The starting design was a 126-residue nanobody (VHH) modelled against the anti-sigma F factor antagonist of a Clostridiaceae bacterium, with its CDR2 and CDR3 loops lying across a largely helical surface. All structures and binding effects described here were computed, not measured.

Target sequence: MNLQVKFSNKGNILIVRLIGELDHHASDYVRRKIDGEMIKPTTKNIIFDLSNLSFMDSSGIGIIMGRYRAISRINGQIAVACSNAQILKLLEMSGISKVIQIFSDADKAVKSMLGVTKK

Starting design: QVQLQESGGGLVQAGGSLTLSCAVSGLTFSSYDFGWFRQAPGKEREFVAAIFWLINFTYYTDSVKGRFTISRDNAKNTVFLQMNSLKPEDTAVYYCAASEDINDLELNGRSAVDYWGQGTQVTVSS

Co-folded model of the target and the binder:
Amino acid sequence: MNLQVKFSNKGNILIVRLIGELDHHASDYVRRKIDGEMIKPTTKNIIFDLSNLSFMDSSGIGIIMGRYRAISRINGQIAVACSNAQILKLLEMSGISKVIQIFSDADKAVKSMLGVTKK
Amino acid sequence: QVQLQESGGGLVQAGGSLTLSCAVSGLTFSSYDFGWFRQAPGKEREFVAAIFWLINFTYYTDSVKGRFTISRDNAKNTVFLQMNSLKPEDTAVYYCAASEDINDLELNGRSAVDYWGQGTQVTVSS
């Protein structure tokens, strides 16, 4: 398995860092890890940090959208951090970029969720 | 009570086309993902196609890509499967499926299907 999932928190924001290759072989593992972390009562918002992914296929779209559905039910916010051009193409082609804001890095996404943005 | 009612199956010659419909009631249609599965005699039920609730994103098993198109009409609470260029290998009972988690599925993968339809027979003769 060429994928690691790491978690960090900024207040009520869960940051999910995916490292390596996210494909259908890893999808069950990733879903279980994220869902286990999301059920914690402190989690209200989620950021998918894809900055360390070298590859993502359509199974990654399903993982993001499933968690989007879950976070939306509790009126939370969701964002994606990504700068890899190939993965950005997949996010755009899937239509994710029309419903989820994409930032160049996780720090920018955090600032946006906290309302600390420049004029 | 949730109901998924398939229709549009039948006998068709190879190279022909069919449109399957799945009328859905008893759930909030716009908040569910939908898919089509099929089961040939003596084989396990297999994934065919899925469509997500929010984004215009669809998945297909490799053997139907370019030939089948899944769509949904939220105003009519109906899911469709347009099947073109049909082959004898497409012969199966086709099942409509609904899930709040189907968007977590891999192509050809397992799913946490919440509701199944009764199935409609598609027979493709050579």

Residues are numbered sequentially along each chain, not by an antibody scheme. In the binder's CDR2, Phe52, Trp53, Leu54 and Ile55 surrounded target Met65, while Phe57 and Tyr59 rested on target Ser58. Binder Asp33, Glu100 and Asp104 formed salt bridges with target Arg69, Arg73 and Arg67, respectively. Each candidate was made from, and compared with, the best design so far, termed the working design.

## Candidate 1: Leu54Trp

Leu54Trp enlarged a CDR2 residue that lay against target Met65, Tyr68 and Val99. Predicted binding to the target was lower, and the mutation was dropped. The complex could not be modelled reliably, possibly because the indole ring was too bulky for this site.

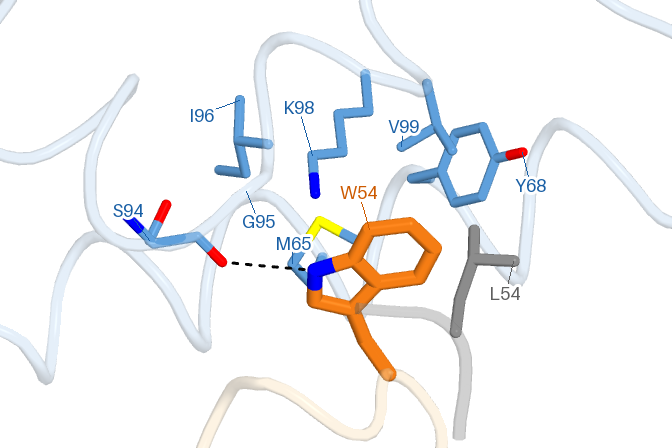
Leu54Trp near target Met65, Tyr68 and Val99, with the old side chain gray, the new one orange and target residues blue. Here and below, any dashes link polar atoms that lie close in one sampled model; the description keeps to bonds found in a majority of the models.

## Candidate 2: Glu100Asp, Asn103Thr, Gly109Arg

In CDR3, Glu100 had paired with target Arg73 and made a backbone hydrogen bond to Arg69. Asn103 had grazed target Gly62, Ile63 and Gly66, and Gly109 had no stable contact. The net prediction was improved binding, and this became the working design.

Asp100 kept both interactions and packed against target Arg73, while Thr103 settled on target Gly62 and Ile63. Arg109 lay against target Arg31 despite their shared charge. Closer packing may explain the gain, but no single mutation could be credited.

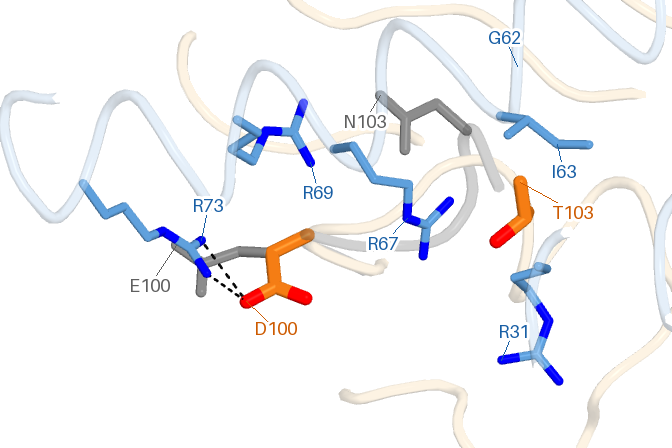
Asn103Thr and Glu100Asp near target Gly62, Ile63, Arg69 and Arg73, with the old binder laid onto the new pose.

## Candidate 3: Tyr32Arg

Tyr32Arg replaced a CDR1 residue that only brushed target Arg69. The computation marked it as probably a worse binder, and tyrosine was retained. Arg32 made equally little contact, and binder Trp53 lost its packing on target Tyr68. A positive charge near target Arg69 may have been unfavorable.

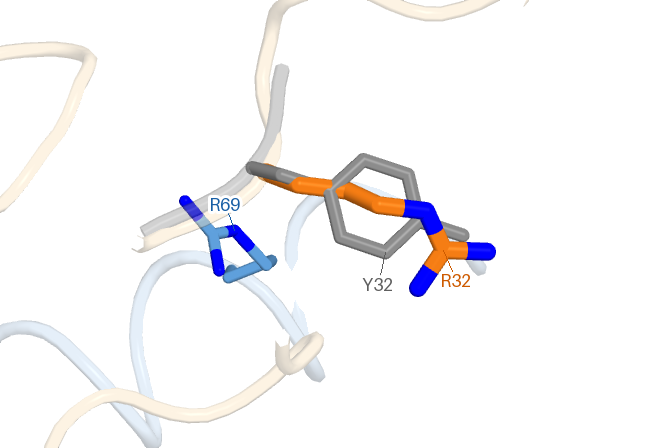
Tyr32Arg beside target Arg69.

## Candidate 4: Tyr59Phe, Leu107Asn, Arg109Gln

Tyr59 had hydrogen-bonded to the target backbone at Ser58 and Gly62, while Leu107 and Arg109 had rested on target Ser27 and Arg31, respectively. In this variant, the binder's modelled hold was weaker, and none of the mutations was kept.

Phe59 still met target Ser58 but lacked the hydrogen-bonding hydroxyl. Asn107 made only glancing contacts and Gln109 no lasting ones, so any of the three could have contributed.

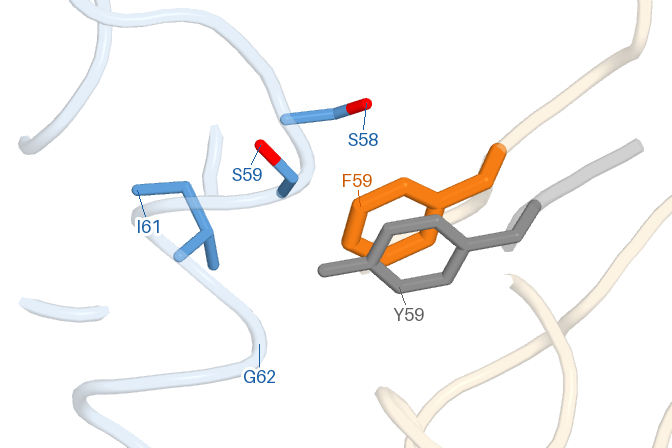
Tyr59Phe near target Ser58 and Gly62.

## Candidate 5: Phe57His, Asp101Glu

Phe57 had covered target Ser58, Ile61 and Ser94, and Asp101 had paired with target Arg67 while lying near the like-charged Asp35. Predicted binding was far lower, and the pair was discarded. No dependable pose emerged. A more polar ring may suit target Ile61 poorly, although the longer acid could also have been responsible.

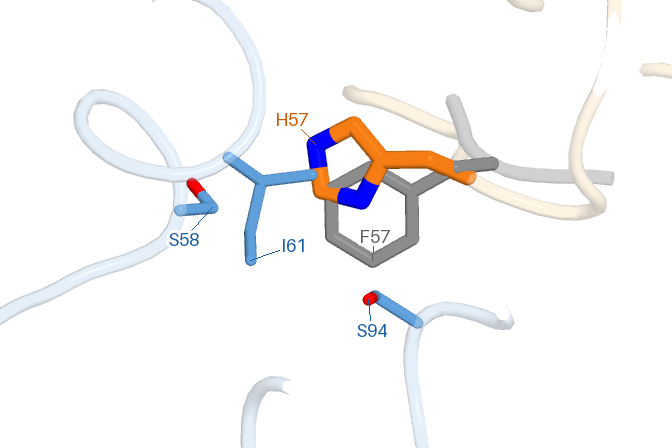
Phe57His near target Ser58, Ile61 and Ser94.

## Candidate 6: Glu106Leu

Glu106Leu removed a CDR3 carboxylate that hydrogen-bonded to target His24. The computed result was improved binding, and the mutation joined the working design. Leu106 packed against target Ser59, although binder Tyr59 lost its hydrogen bonds to the target backbone. A nonpolar side chain may fit better here because it costs less to remove from water.

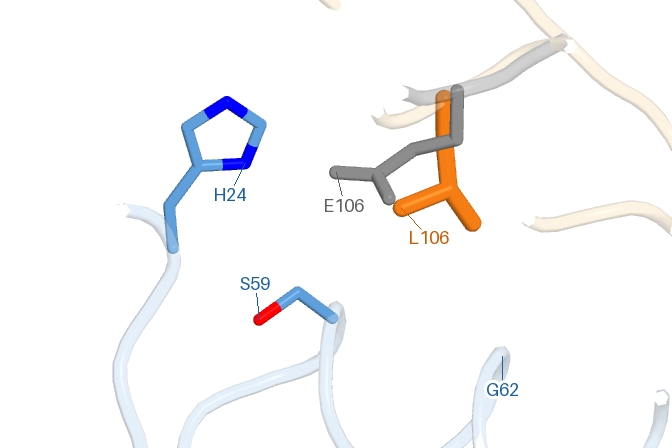
Glu106Leu near target His24, Ser59 and Gly62.

## Candidate 7: Leu107Gly

Leu107Gly deleted a side chain that lay on target Ser27 and Asp28. The candidate was predicted to be a much worse binder and was set aside. It could not be placed on the target with confidence. Lost packing and a more flexible CDR3 were plausible causes.

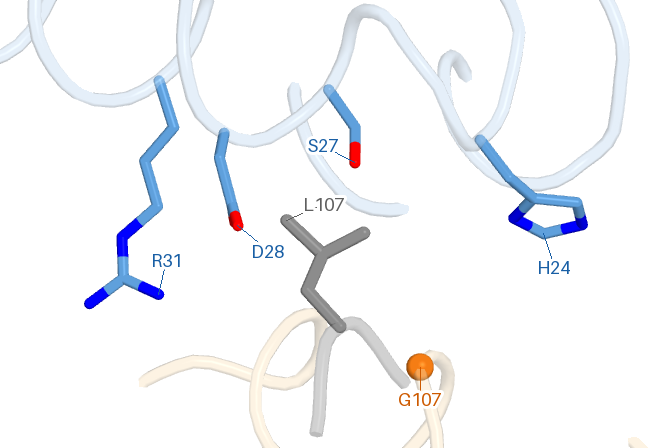
Leu107Gly near target Ser27 and Asp28.

## Candidate 8: Phe57Tyr, Ser99Gly, Thr103Asp

Phe57 had contacted target Ser58, Ile61 and Ser94, Ser99 had skimmed target Arg69, and Thr103 had rested on target Gly62 and Ile63. The variant's predicted hold was far weaker, so the working design stood. Without a reliable pose, the cause remained uncertain, though burying an aspartate against target Ile63 would probably be costly.

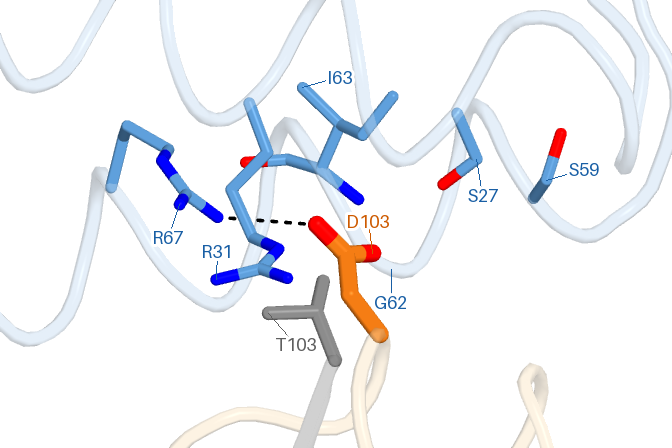
Thr103Asp near target Gly62, Ile63 and Arg67.

## Candidate 9: Tyr59Gln, Ser99Gly, Leu107Tyr

Tyr59 by now hydrogen-bonded to target His24 and lay on Ser58. Ser99 grazed target Arg69, and Leu107 covered target Ser27 and Asp28. With the three mutations, computed binding was lower, and they were not carried forward.

Gln59 scarcely reached target Ser58, and neither Gly99 nor Tyr107 held a contact. Packing by binder residues 100, 102 and 103 also diminished. These losses apparently outweighed gains that included a salt bridge from binder Asp101 to target Arg31.

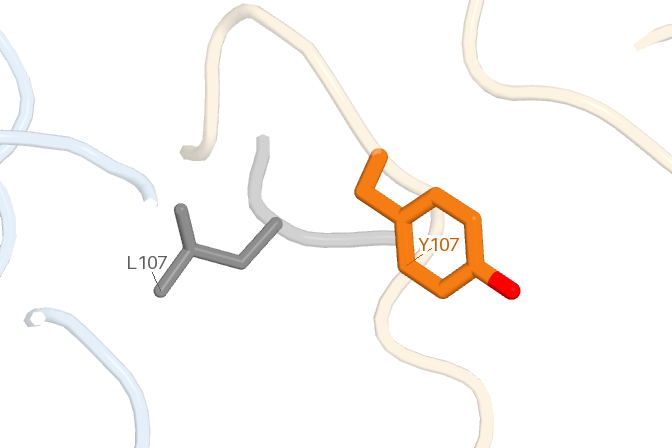
Leu107Tyr, with the old binder laid onto the new pose and no target residue near enough to draw.

## Candidate 10: Phe57Tyr, Ile102Phe

Both mutations added bulk, where Phe57 had met target Ser58, Ile61 and Ser94 and where Ile102 had met target Gly62. The overall prediction was much poorer binding, and both were dropped. No trustworthy pose was found, as with every candidate altering Phe57. This suggested a sensitive position, although it was never mutated alone.

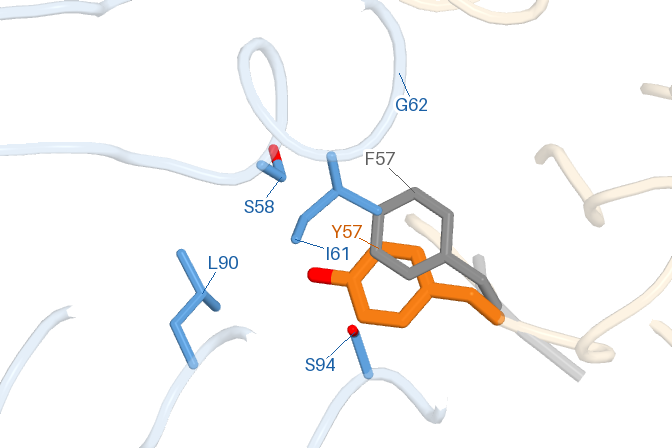
Phe57Tyr near target Ser58, Ile61 and Ser94.

## Candidate 11: Ile102Leu

Ile102Leu moved the branch point of a side chain resting on target Gly62. Modelling classed it as probably a far worse binder, and isoleucine stayed. Leu102 hardly reached the glycine, and binder Ser31, Asp100 and Leu106 each lost an interaction. Because glycine leaves the helix backbone exposed, a close fit there may depend on exact side-chain shape.

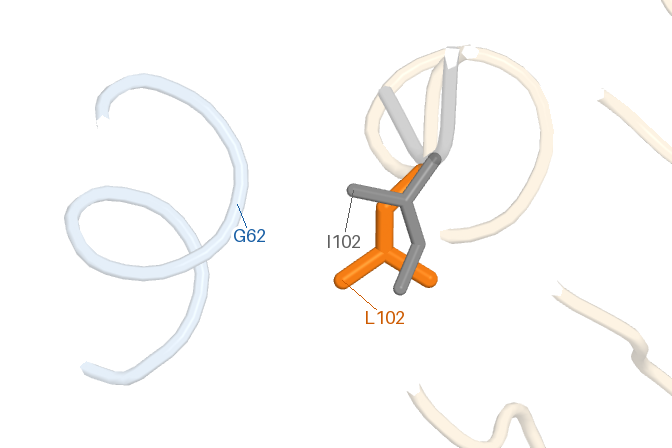
Ile102Leu beside target Gly62.

## Candidate 12: Tyr59Ile, Ser99Arg, Asp100Asn

Tyr59 had engaged target His24 and Ser58, Ser99 had brushed target Arg69, and Asp100 had contacted target Arg69 and Arg73. This variant's modelled hold was far weaker, and it was rejected.

Asn100 hydrogen-bonded to target Arg69 but lost the salt bridge to Arg73. Ile59 made only marginal contact, and Arg99 found no steady partner. Neutralizing the acid was a likely contributor, though its effect was not isolated.

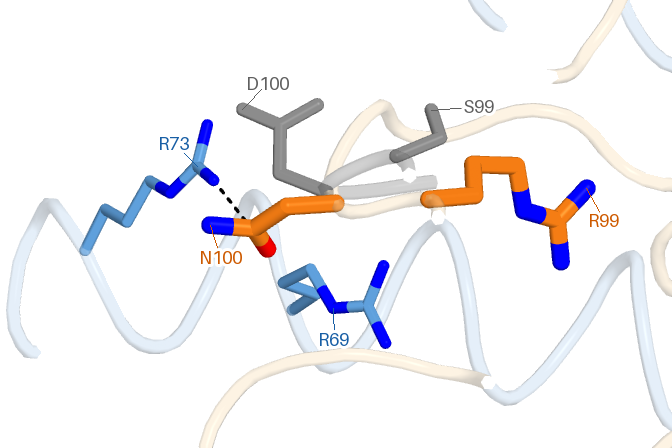
Asp100Asn and Ser99Arg near target Arg69 and Arg73.

## Candidate 13: Phe52Asp, Asp100Glu

Phe52Asp replaced a ring lying on target Met65, and Asp100Glu restored the original acid beside target Arg69 and Arg73. Predicted binding was far higher, and both mutations entered the working design.

Asp52 had no stable target contact, but binder Trp53 now packed on target Met65, and Tyr59 lay against target Gly62 and hydrogen-bonded to its backbone. Glu100 kept the salt bridge and added packing on target Arg69. Removing the ring may have let its neighbors settle, but the two mutations were not tested separately.

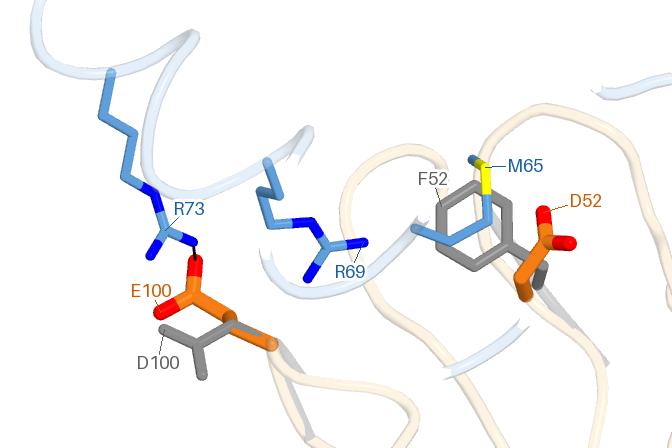
Asp100Glu and Phe52Asp with target Met65, Arg69 and Arg73.

## Candidate 14: Tyr32Lys, Glu100Lys, Leu107Trp

Tyr32 had skimmed target Arg69, Glu100 had engaged target Arg69 and Arg73, and Leu107 had covered target Ser27 and Asp28. The computed outcome was much poorer binding, and the set was discarded.

Trp107 spread across target His24, Ser27, Asp28, Arg31, Ser59 and Ile63, but Lys100 kept only the backbone hydrogen bond to target Arg69. Losing the salt bridge and adding positive charge near the arginines probably outweighed the broader contact.

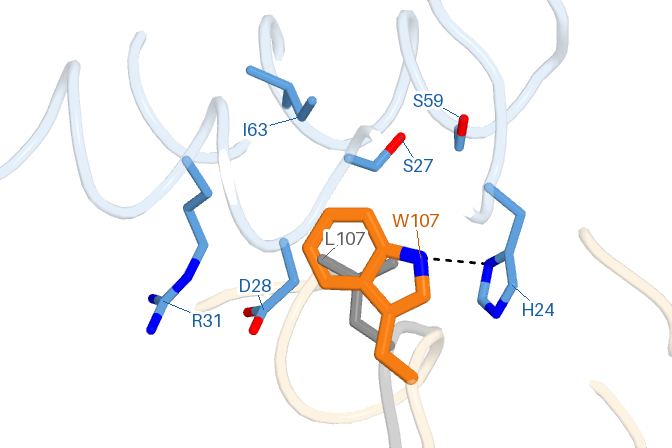
Leu107Trp among target His24, Ser27, Asp28 and Arg31.

## Candidate 15: Leu54Tyr

Leu54Tyr placed an aromatic ring where leucine had touched target Met65, Tyr68 and Val99. It was predicted to give a far worse binder and was not adopted. Tyr54 retained the latter two contacts but lost Met65. Together with Leu54Trp, this suggested that large aromatics fit the site poorly.

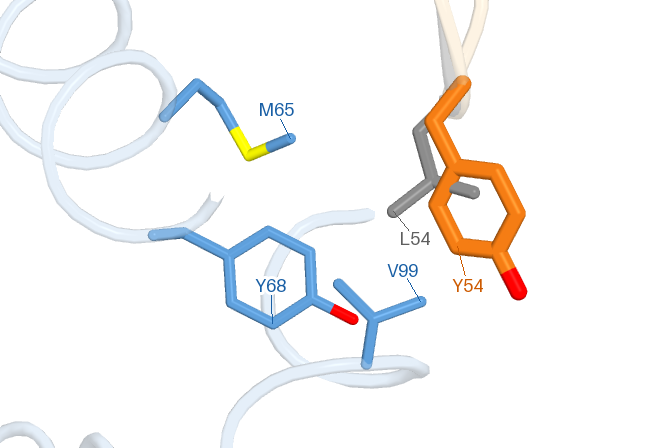
Leu54Tyr near target Met65, Tyr68 and Val99.

## Candidate 16: Ile55Val

Ile55Val shortened a side chain that contacted target Met65, Gly95, Ile96 and Val99. The binder's expected hold was essentially unchanged, and the working design kept isoleucine. Val55 still met target Gly95 and Val99, which implied that the other contacts added little.

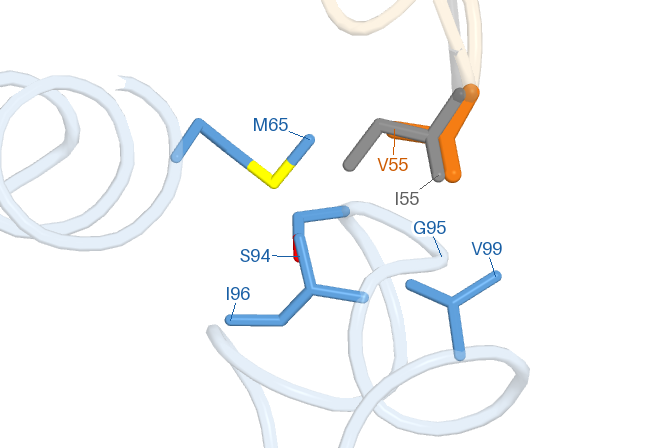
Ile55Val near target Met65, Gly95, Ile96 and Val99.

## Candidate 17: Trp53Ser, Leu107Gly, Asn108Gly

Trp53 had lain across target Met65, Tyr68 and Arg69, and Leu107 across target Ser27 and Asp28, while Asn108 had no regular partner. Predicted binding was lower, and the mutations were dropped.

Ser53 hydrogen-bonded to target Arg69, neither glycine held a contact, and CDR3 contacts shifted around target Arg31. Leu107Gly, unfavorable alone in an earlier background, was the likeliest cause.

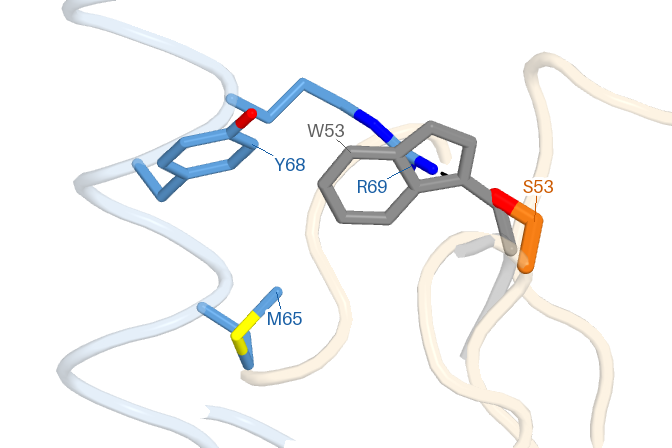
Trp53Ser near target Met65, Tyr68 and Arg69.

## Candidate 18: Ser31Asp, Trp53Gly, Asn56Gly

Binder Ser31 had made a backbone hydrogen bond to target Arg69, Trp53 had covered target Met65, Tyr68 and Arg69, and Asn56 had no lasting contact. On balance, predicted binding was about the same, and the working design was retained.

Asp31 preserved the backbone bond, Gly53 only grazed target Arg69, and Gly56 stayed out of contact. Binder Leu54 exchanged target Val99 for Arg69. The tryptophan may have been dispensable, or the accompanying mutations may have offset its loss.

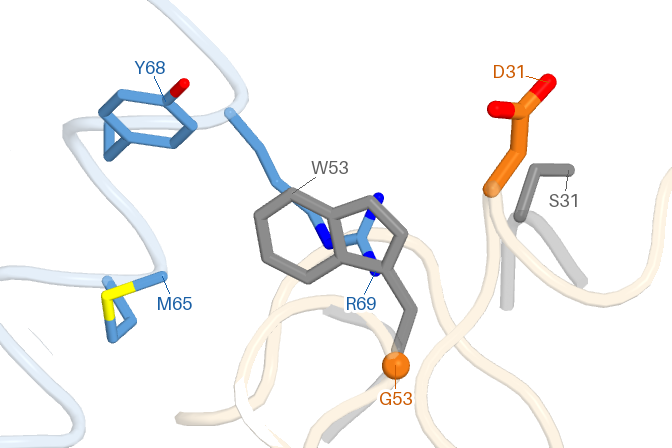
Trp53Gly and Ser31Asp near target Met65, Tyr68 and Arg69.

## The final design

Candidate 13 was the best overall, with a confidently modelled interface and far better predicted binding than the start. It carried Phe52Asp, Asn103Thr, Glu106Leu and Gly109Arg, with position 100 back at glutamate.

Final sequence: QVQLQESGGGLVQAGGSLTLSCAVSGLTFSSYDFGWFRQAPGKEREFVAAIDWLINFTYYTDSVKGRFTISRDNAKNTVFLQMNSLKPEDTAVYYCAASEDITDLLLNRRSAVDYWGQGTQVTVSS

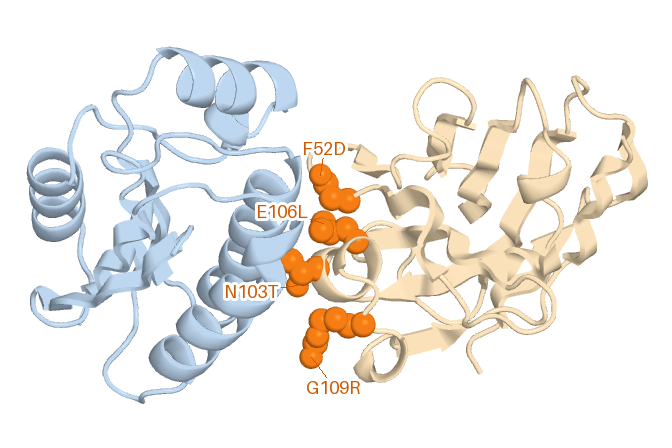
The final complex, with the target pale blue, the binder pale orange and side chains that differ from the start as orange spheres.

## What this target wants from a binder

The predictions favored a hydrophobic CDR2, with Leu54 and isoleucine or valine at 55 on the target's Met65 and Val99 patch. Phe57 against target Ile61 and a hydrogen-bonding Tyr59 also appeared preferable, although that evidence came from combined mutations. Aromatic rings at binder positions 52 and 53 did not appear essential.

In CDR3, the predictions favored an acid at 100 facing target Arg69 and Arg73, supported by salt bridges from binder Asp33 and Asp101, and compact packing by Ile102 and Thr103 on target Gly62 and Ile63. Leucine was preferred at 106, against target Ser59, and at 107, against target Ser27 and Asp28.

Single mutations argued against large aromatics at binder position 54, arginine at 32, leucine at 102 and glycine at 107. Combined mutations also disfavored a neutral or positive residue at 100. Overall, matching shape and charge appeared to matter more to predicted binding than adding bulk.